# Substitutions in a minibinder against HET-E-1

The target is vegetative incompatibility protein HET-E-1 from Sordariomycetes, possibly a single domain of it.

Target sequence: MRLINVNTGSLETFFANIPPYAILSHTWGSDAEEVSYQDIQGGSTSKQGLGKLKFDGCCKQAKDDGYQYAWIDTCCIDNTNSVEVGEAINSMYRWYKEAAICYAFLSDASSGIETTFRKSRWFTRGWTLQELLAPVKLNFYDKDWQFLNSRTKCQAGFVPSDGIS

Starting minibinder sequence: NLMKELKEKIKRLKELSDEFTELASKWNKGVDPYKMPDVYRKMYETAIEIIFIMLQDPEADKVGEELLKKLSEEFDKKMEEVNKQ

Folding the sequences together gives this model.
């Protein structure tokens, strides 16, 4: 499994003893907007706008919650390698299940307008079922990384500041 | 009154949980994550309705979280069966 080190922005590969990690759930923008595996491997993220906001925000949120690693599908999967893509699709359910926390980024929601949460395109995606049901803890964030809501399988409420659900 | 409304929401949550279990028992092998079969879509819609009921009423959160845990375990079991091919 390949993870982002949230302190360096670099990719690290783990074959066993997977460290605690945060995982991103998001709707994709265009390929040109999303931060990719190739962008990170090249040592430069020239992307601007939403893709960079998602990447930087995910790393910052994971760091603030006390995690050293995060997973983002566009970054952690080499989408030019069809064998790797196929293996990743078969593993994604497990990766969302084993994550310490899942961040759902709702690019079309605002914390000041509650109705935008329920109308988010995030809830209409077919992939959302595994991203909804697999994680032990799921936090929802708006387009500005403002907290919206949370869900926890094993406990009620949100566990703030210590980064552990 | 608020107690009656809460009891109705809890009853609906239990009905949605039972519907999800029935749908999961009908789920065909070989689900393609890039395609969403009708059964998988209905399971998704059922889980989403549970979430929306919980968001409407914090008093339903504890019951809803227990039901989502049960649904997640059933979904986990089914995904393991599908992925063993």
């Amino acid at each position: 499994m390949r993870l982002i080190n949230v302190n360096t922005g670099s990719l690290e590969t783990f074959f066993a003893n997977i460290p605690p990690y945060a995982i991103l759930s998001h709707t994709w923008g265009s390929d040109a907007e999303e931060v990719s595996y190739q962008d990170i491997q090249g040592g430069s993220t020239s992307k601007q706008g939403l893709g960079k906001l998602k990447f930087d925000g995910c790393c910052k949120q994971a760091k603030d919650d006390g995690y050293q690693y995060a997973w983002i599908d566009t970054c952690c999967i080499d989408n030019t390698n069809s064998v790797e893509v196929g293996e990743a699709i078969n593993s994604m359910y497990r990766w969302y299940k084993e994550a310490a926390i899942c961040y759902a980024f709702l690019s079309d929601a605002s914390s000041g307008i509650e109705t935008t949460f329920r109308k988010s395109r995030w809830f209409t995606r077919g992939w959302t079922l595994q991203e909804l049901l697999a994680p032990v803890k799921l936090n929802f964030y708006d387009k500005d990384w403002q907290f919206l809501n949370s869900r926890t399988k094993c406990q009620a409420g949100f566990v703030p500041s210590d980064g552990i659900s | 009154n608020l107690m009656k409304e809460l009891k109705e929401k809890i009853k609906r949550l239990k009905e949605l949980s039972d519907e999800f279990t029935e749908l999961a028992s009908k789920w065909n092998k070989g689900v393609d994550p890039y395609k969403m079969p009708d059964v998988y879509r209905k399971m998704y819609e059922t889980a989403i309705e549970i979430i929306f009921i919980m968001l409407q009423d914090p008093e339903a959160d504890k019951v809803g979280e227990e039901l989502l845990k049960k649904l997640s375990e059933e979904f986990d079991k089914k995904m393991e069966e599908v992925n063993k091919q």

All structures and binding effects here are computed rather than measured, and they may be mistaken.

Step 1. F52L replaces an aromatic ring in binder helix 2 with a smaller aliphatic group. The starting design, our baseline, cannot be placed reliably on the target, so Phe52 has no known partners. The variant is predicted to bind worse. Its placement is also uncertain, leaving no contacts to explain why.

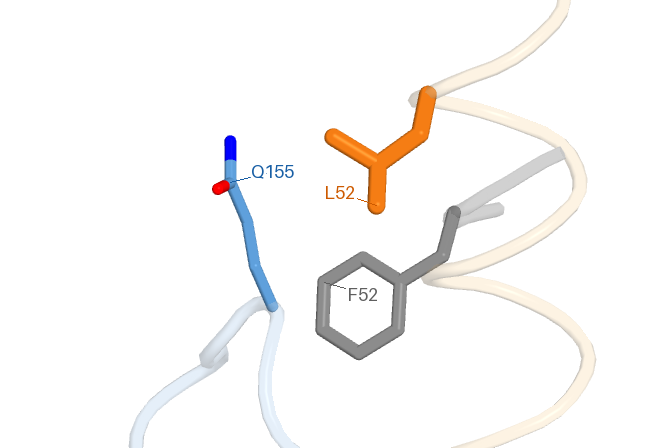
F52L near target Gln155, with the old binder laid onto the new pose, the old side chain gray, the new one orange and the target blue. These views use one predicted model apiece and draw its polar contacts as dashes; the text goes by what most predictions agree on, which may be fewer bonds.

Step 2. Y34F/Y44R/I51E removes a hydroxyl from a binder loop and puts two charges into helix 2, all at positions without established contacts. Predicted affinity decreases. There is still no dependable binding mode, and the three effects cannot be separated.

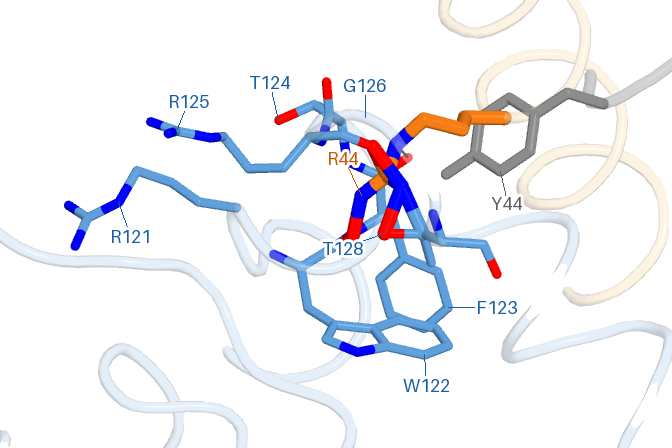
Y44R with target residues Arg121 through Gly126 and Thr128.

Step 3. P33L replaces a binder loop proline whose contacts are likewise unknown. This is predicted to impair binding, and the complex remains ill defined. Losing proline may loosen the loop, but no contacts support that guess.

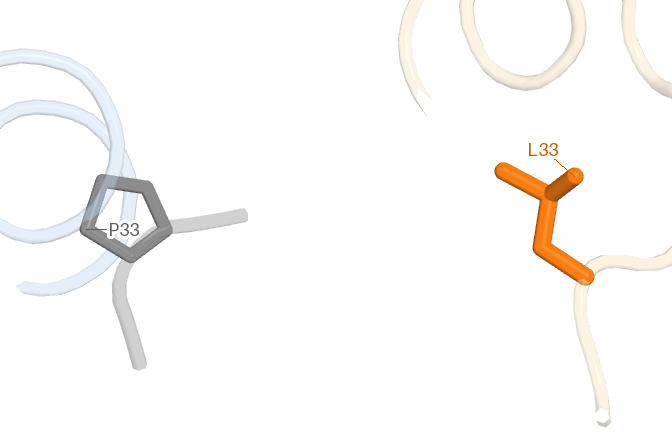
P33L, with the old binder laid onto the new pose and no target residue close enough to draw.

Step 4. Y40F/F52Y/L68I makes conservative changes in binder helices 2 and 3, again with no known partners. The combination is predicted to bind worse. With its position on the target unresolved, no single substitution can be blamed.

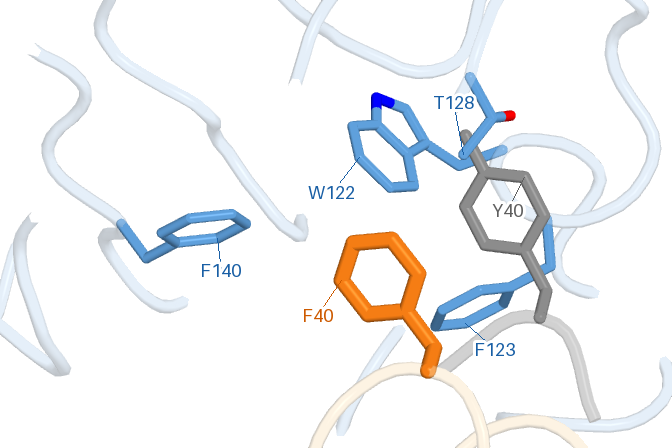
Y40F with target Trp122, Phe123, Thr128 and Phe140, the old binder laid onto the new pose.

Step 5. I51L moves the branch point of a side chain in binder helix 2, where Ile51 has no assignable contacts. Predicted affinity increases, and this becomes the baseline. The binder now has a credible placement, with Leu51 grazing target Phe123, Leu132 and Phe140. Leucine branches farther from the backbone and favors helices more than isoleucine, and either property could help it fit this hydrophobic patch.

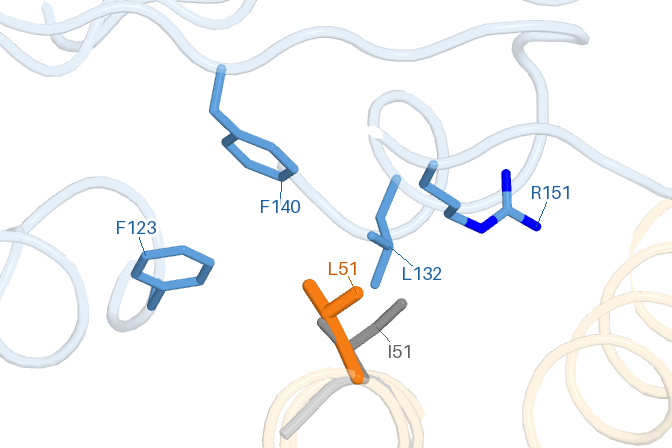
I51L with target Phe123, Leu132, Phe140 and Arg151.

Step 6. Y40T/K69T/F75M changes binder Tyr40, which rests on target Leu129, and binder Lys69, which has no stable partner. It also replaces binder Phe75, which lies against target Tyr93, Leu129, Gln130 and Leu133. The variant is predicted to bind much worse, and its placement becomes unreliable. Removing two interface rings is a plausible cause, though no substitution is isolated.

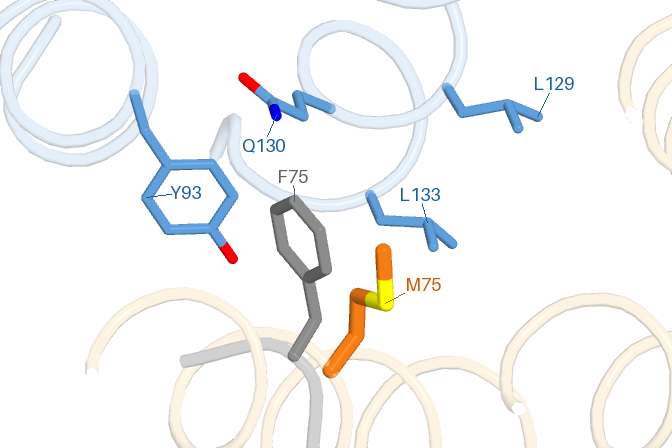
F75M with target Tyr93, Leu129, Gln130 and Leu133.

Step 7. Y44R, part of step 2, now comes alone. Binder Tyr44 lies along target Phe123 through Gly126, Thr128 and Leu129, and hydrogen-bonds to Thr128 and the backbone of Trp122 and Phe123. The substitution is predicted to improve binding greatly and joins the baseline. Arg44 hydrogen-bonds to the backbone of target Thr124 and Arg125 and touches Thr124 and Leu129, while binder Glu65 gains contact with target Thr152 and Lys153. Arginine touches less than tyrosine did, but its flexible chain and donor-rich tip may suit exposed backbone carbonyls and let the binder settle. Step 2 shows how a different context can hide a useful substitution.

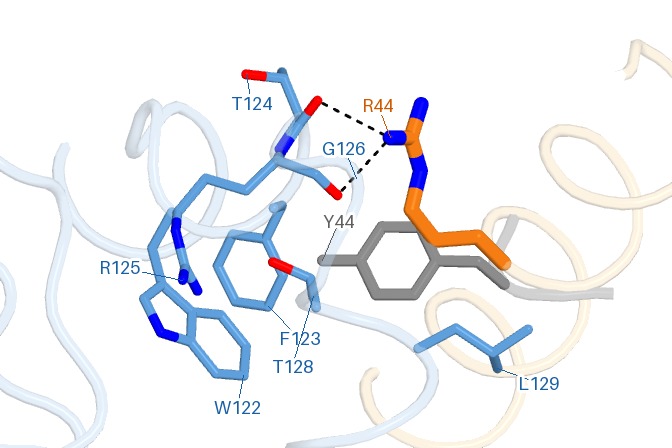
Y44R with target residues Trp122 through Gly126, Thr128 and Leu129.

Step 8. F52Q puts an amide in place of the binder ring that contacts target Phe117, Arg118 and Phe123. Predicted affinity decreases. Gln52 makes only a hydrogen bond to the backbone of target Arg118, and binder Leu51 and Leu55 lose target Phe140 and Asn149, respectively. Gains elsewhere, including a salt bridge from binder Asp61 to target Arg151, apparently cannot replace the aromatic packing. A preference for the ring also fits step 1.

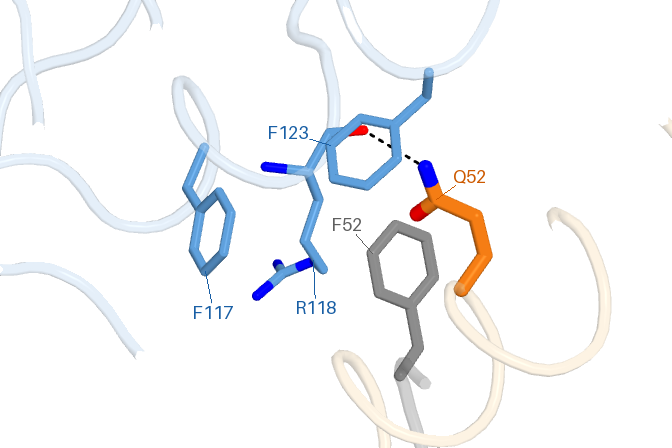
F52Q with target Phe117, Arg118 and Phe123.

Step 9. L51I restores isoleucine where binder Leu51 now meets target Phe123, Phe140 and Arg151. The result is predicted to bind far worse. Ile51 touches target Leu132 and Arg151 but neither phenylalanine. Together with step 5, this suggests that shape matters here, since the two side chains have the same size and similar hydrophobicity.

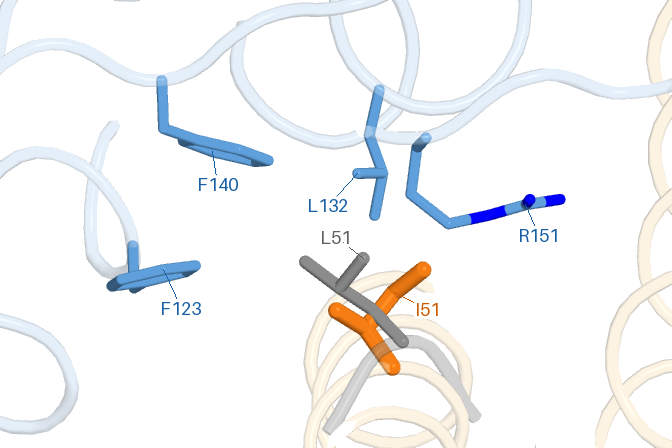
L51I with target Phe123, Leu132, Phe140 and Arg151.

Step 10. S17A/D61N/F75Y changes binder Ser17 in helix 1 and Asp61 in helix 3, neither a consistent contact. It also adds a hydroxyl to binder Phe75, which sits against target Tyr93, Leu129, Gln130 and Leu133. The variant is predicted to bind better, and all three are carried forward. Tyr75 keeps those neighbors, Asn61 hydrogen-bonds to the backbone of target Arg151, and Ala17 has no target partner. Binder Val31 and Ser72 also reach target Trp127 and Leu133, respectively. The new hydrogen bond may help, but this step cannot divide the credit.

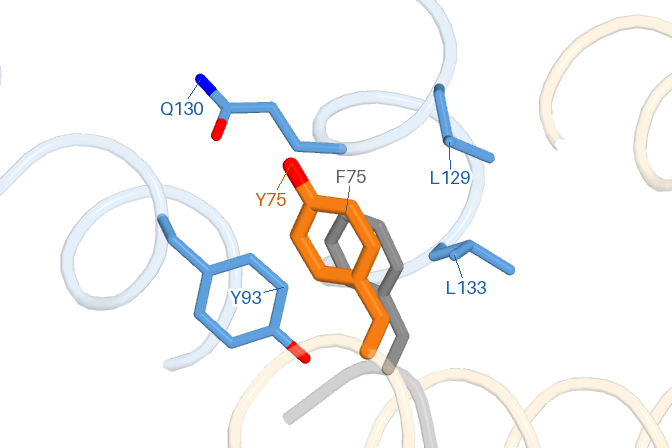
F75Y with target Tyr93, Leu129, Gln130 and Leu133.

Step 11. I10M alters a residue in binder helix 1 that has no lasting target contact. It is predicted to impair binding. Met10 has none either, yet binder Val31 and Met36 lose target Trp127 and Gly126, and binder Arg44 loses its hydrogen bond to target Thr124. Binder Tyr40 gains one to the backbone of target Gly126. The effect is probably indirect, perhaps through packing within the binder.

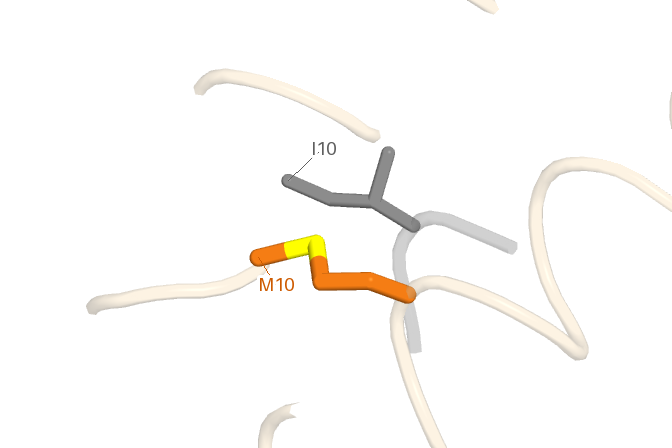
I10M, with no target residue close enough to draw.

Step 12. L55P introduces proline into binder helix 2, where Leu55 touches target Phe117 and Asn149. Predicted affinity decreases sharply, and the binder no longer docks convincingly. Proline lacks the backbone NH used in helical hydrogen bonding, so it probably distorts the helix as well as removing leucine's contacts.

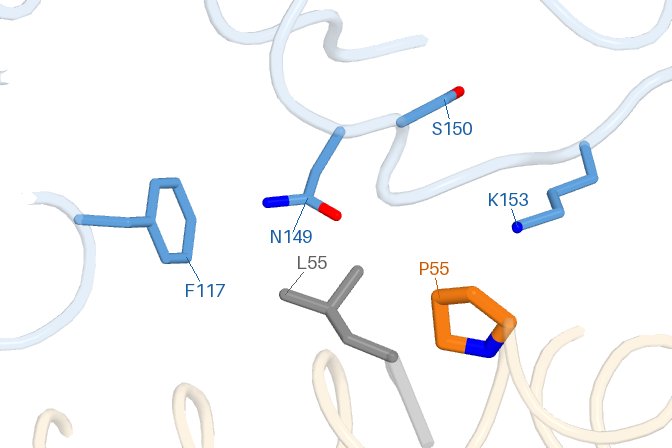
L55P with target Phe117, Asn149, Ser150 and Lys153, the variant laid onto the earlier design's pose.

Step 13. N83R lengthens a side chain near the end of binder helix 3, where Asn83 has no regular partner. This is predicted to improve binding and enters the baseline. Arg83 lies against target Asn90 and hydrogen-bonds to it, and binder Asn61 adds contact with target Lys153. The longer chain likely spans a gap that asparagine could not.

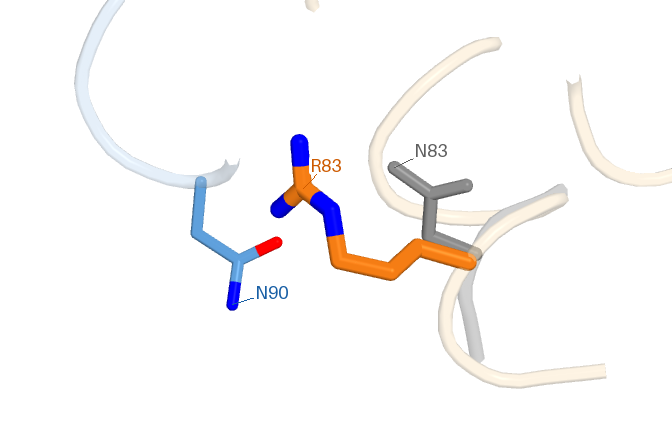
N83R with target Asn90.

Step 14. F20I/E65Q/M79Q changes three binder residues. Phe20 covers target Leu129 and Leu133, Glu65 forms a salt bridge with target Arg151 and hydrogen bonds with Thr152, and Met79 brushes target Trp127 and Gln130. The variant is predicted to bind much worse, and no trustworthy complex emerges. Losing both a ring and a charge pair could explain this, but their shares are unknown.

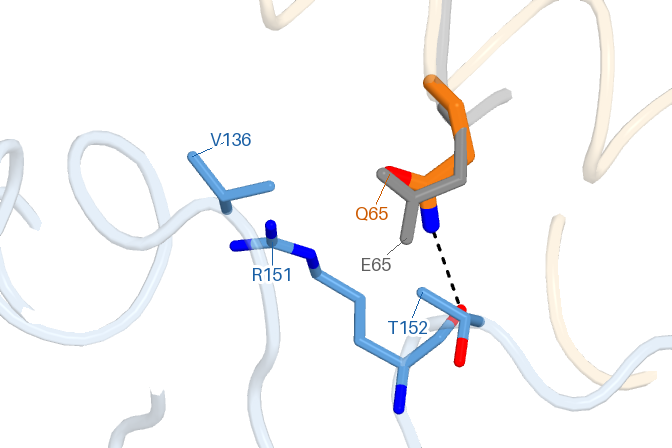
E65Q with target Val136, Arg151 and Thr152.

Step 15. A47D places a charge in binder helix 2, where Ala47 only lightly meets target Leu129, Leu132 and Leu133. A large decrease in affinity is predicted. Asp47 forms a salt bridge and a backbone hydrogen bond with target Arg151, but it also presses against Leu129 and Leu132. The binder shifts, and its Leu51 loses target Leu132. Burying a carboxylate among leucines probably costs more than the salt bridge returns.

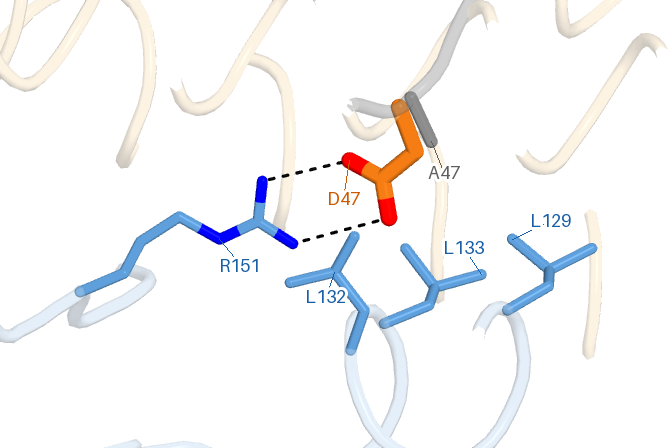
A47D with target Leu129, Leu132, Leu133 and Arg151.

Step 16. E65H replaces the binder glutamate that pairs with target Arg151 and hydrogen-bonds to both the side chain and backbone of Thr152. The variant is predicted to bind worse. His65 still touches target Thr152 but makes none of those polar interactions. The negative charge seems important, which also fits the glutamine in step 14.

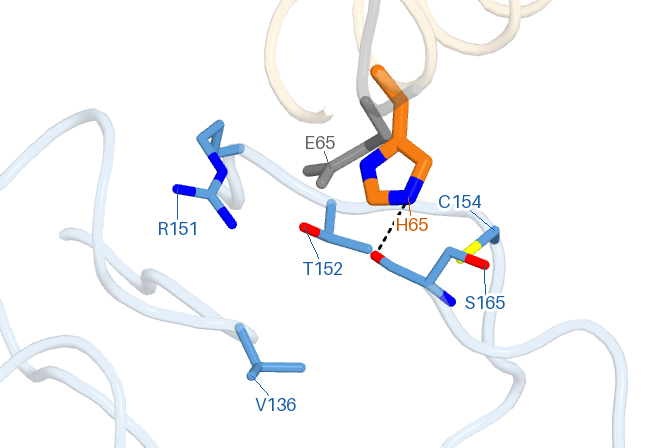
E65H with target Val136, Arg151, Thr152, Cys154 and Ser165.

Step 17. Y75F removes the hydroxyl from binder Tyr75, which contacts target Tyr93, Leu129, Gln130 and Leu133 and now hydrogen-bonds to Gln130. This is predicted to impair binding severely. Phe75 holds no consistent contact, and binder Phe20 loses target Leu129 and Leu133. The hydroxyl may anchor the ring, supporting a role for F75Y in step 10. Phenylalanine did make contacts here in earlier baselines, so the effect likely depends on context.

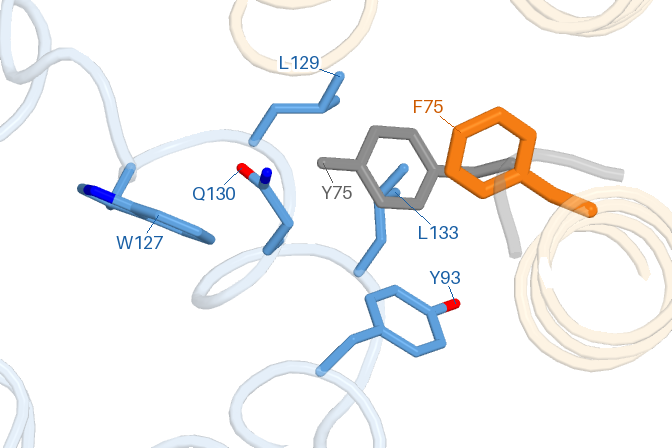
Y75F with target Tyr93, Trp127, Leu129, Gln130 and Leu133.

Step 18. N61V replaces the binder amide that touches target Thr152 and Lys153 and hydrogen-bonds to the backbone of Arg151 and Lys153. Predicted affinity decreases greatly. Val61 has no stable partner, and binder Leu51 loses target Phe123 and Leu132, although binder Asp76 gains a salt bridge to target Lys97. Valine's side chain cannot hydrogen-bond, so it probably releases this target loop. Aspartate did not engage that backbone either, suggesting that the amide's donor group matters.

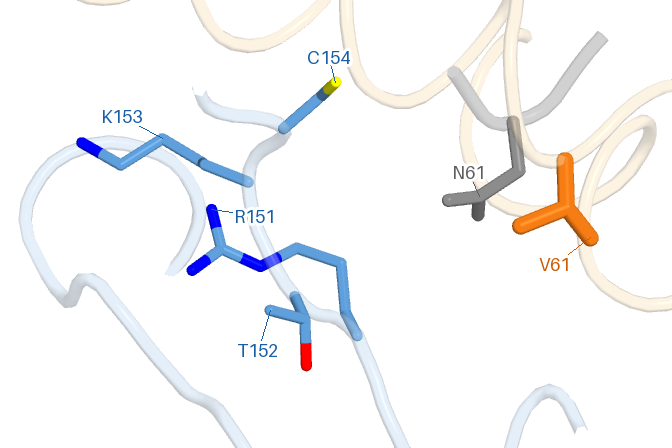
N61V with target Arg151, Thr152, Lys153 and Cys154.

The best design is the baseline from step 13, carrying S17A/Y44R/I51L/D61N/F75Y/N83R. It has a confidently modelled interface and is predicted to bind far better than the start.

Final sequence: NLMKELKEKIKRLKELADEFTELASKWNKGVDPYKMPDVYRKMRETAIEILFIMLQDPEANKVGEELLKKLSEEYDKKMEEVRKQ

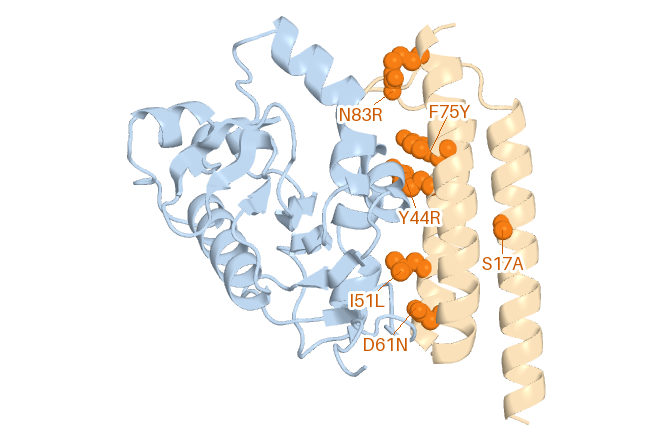
The final complex, with the target pale blue, the binder pale orange and side chains that differ from the start as orange spheres.

The predictions favor a binder that covers this target's hydrophobic surface with well-fitting side chains. Binder Leu51 meets target Phe123, Leu132 and Phe140, with binder Phe52 and Leu55 extending that cover to target Phe117. Binder position 75 favors tyrosine, whose ring meets target Tyr93, Leu129 and Leu133 while its hydroxyl can engage Gln130. Binder Phe20 and Tyr40 also cover target Leu129, though they were changed only in combinations.

Around that surface, the predictions favor specific polar partners: arginine at binder position 44 for the backbone of target Thr124 and Arg125, asparagine at 61 for the backbone of target Arg151 and Lys153, glutamate at 65 for target Arg151 and Thr152, and arginine at 83 for target Asn90. In the binder, they argue against isoleucine at 51, aspartate in place of the small Ala47, proline at 55, methionine at 10, losing the ring at 52 or the hydroxyl at 75, and giving up the polar bonds at 61 and 65.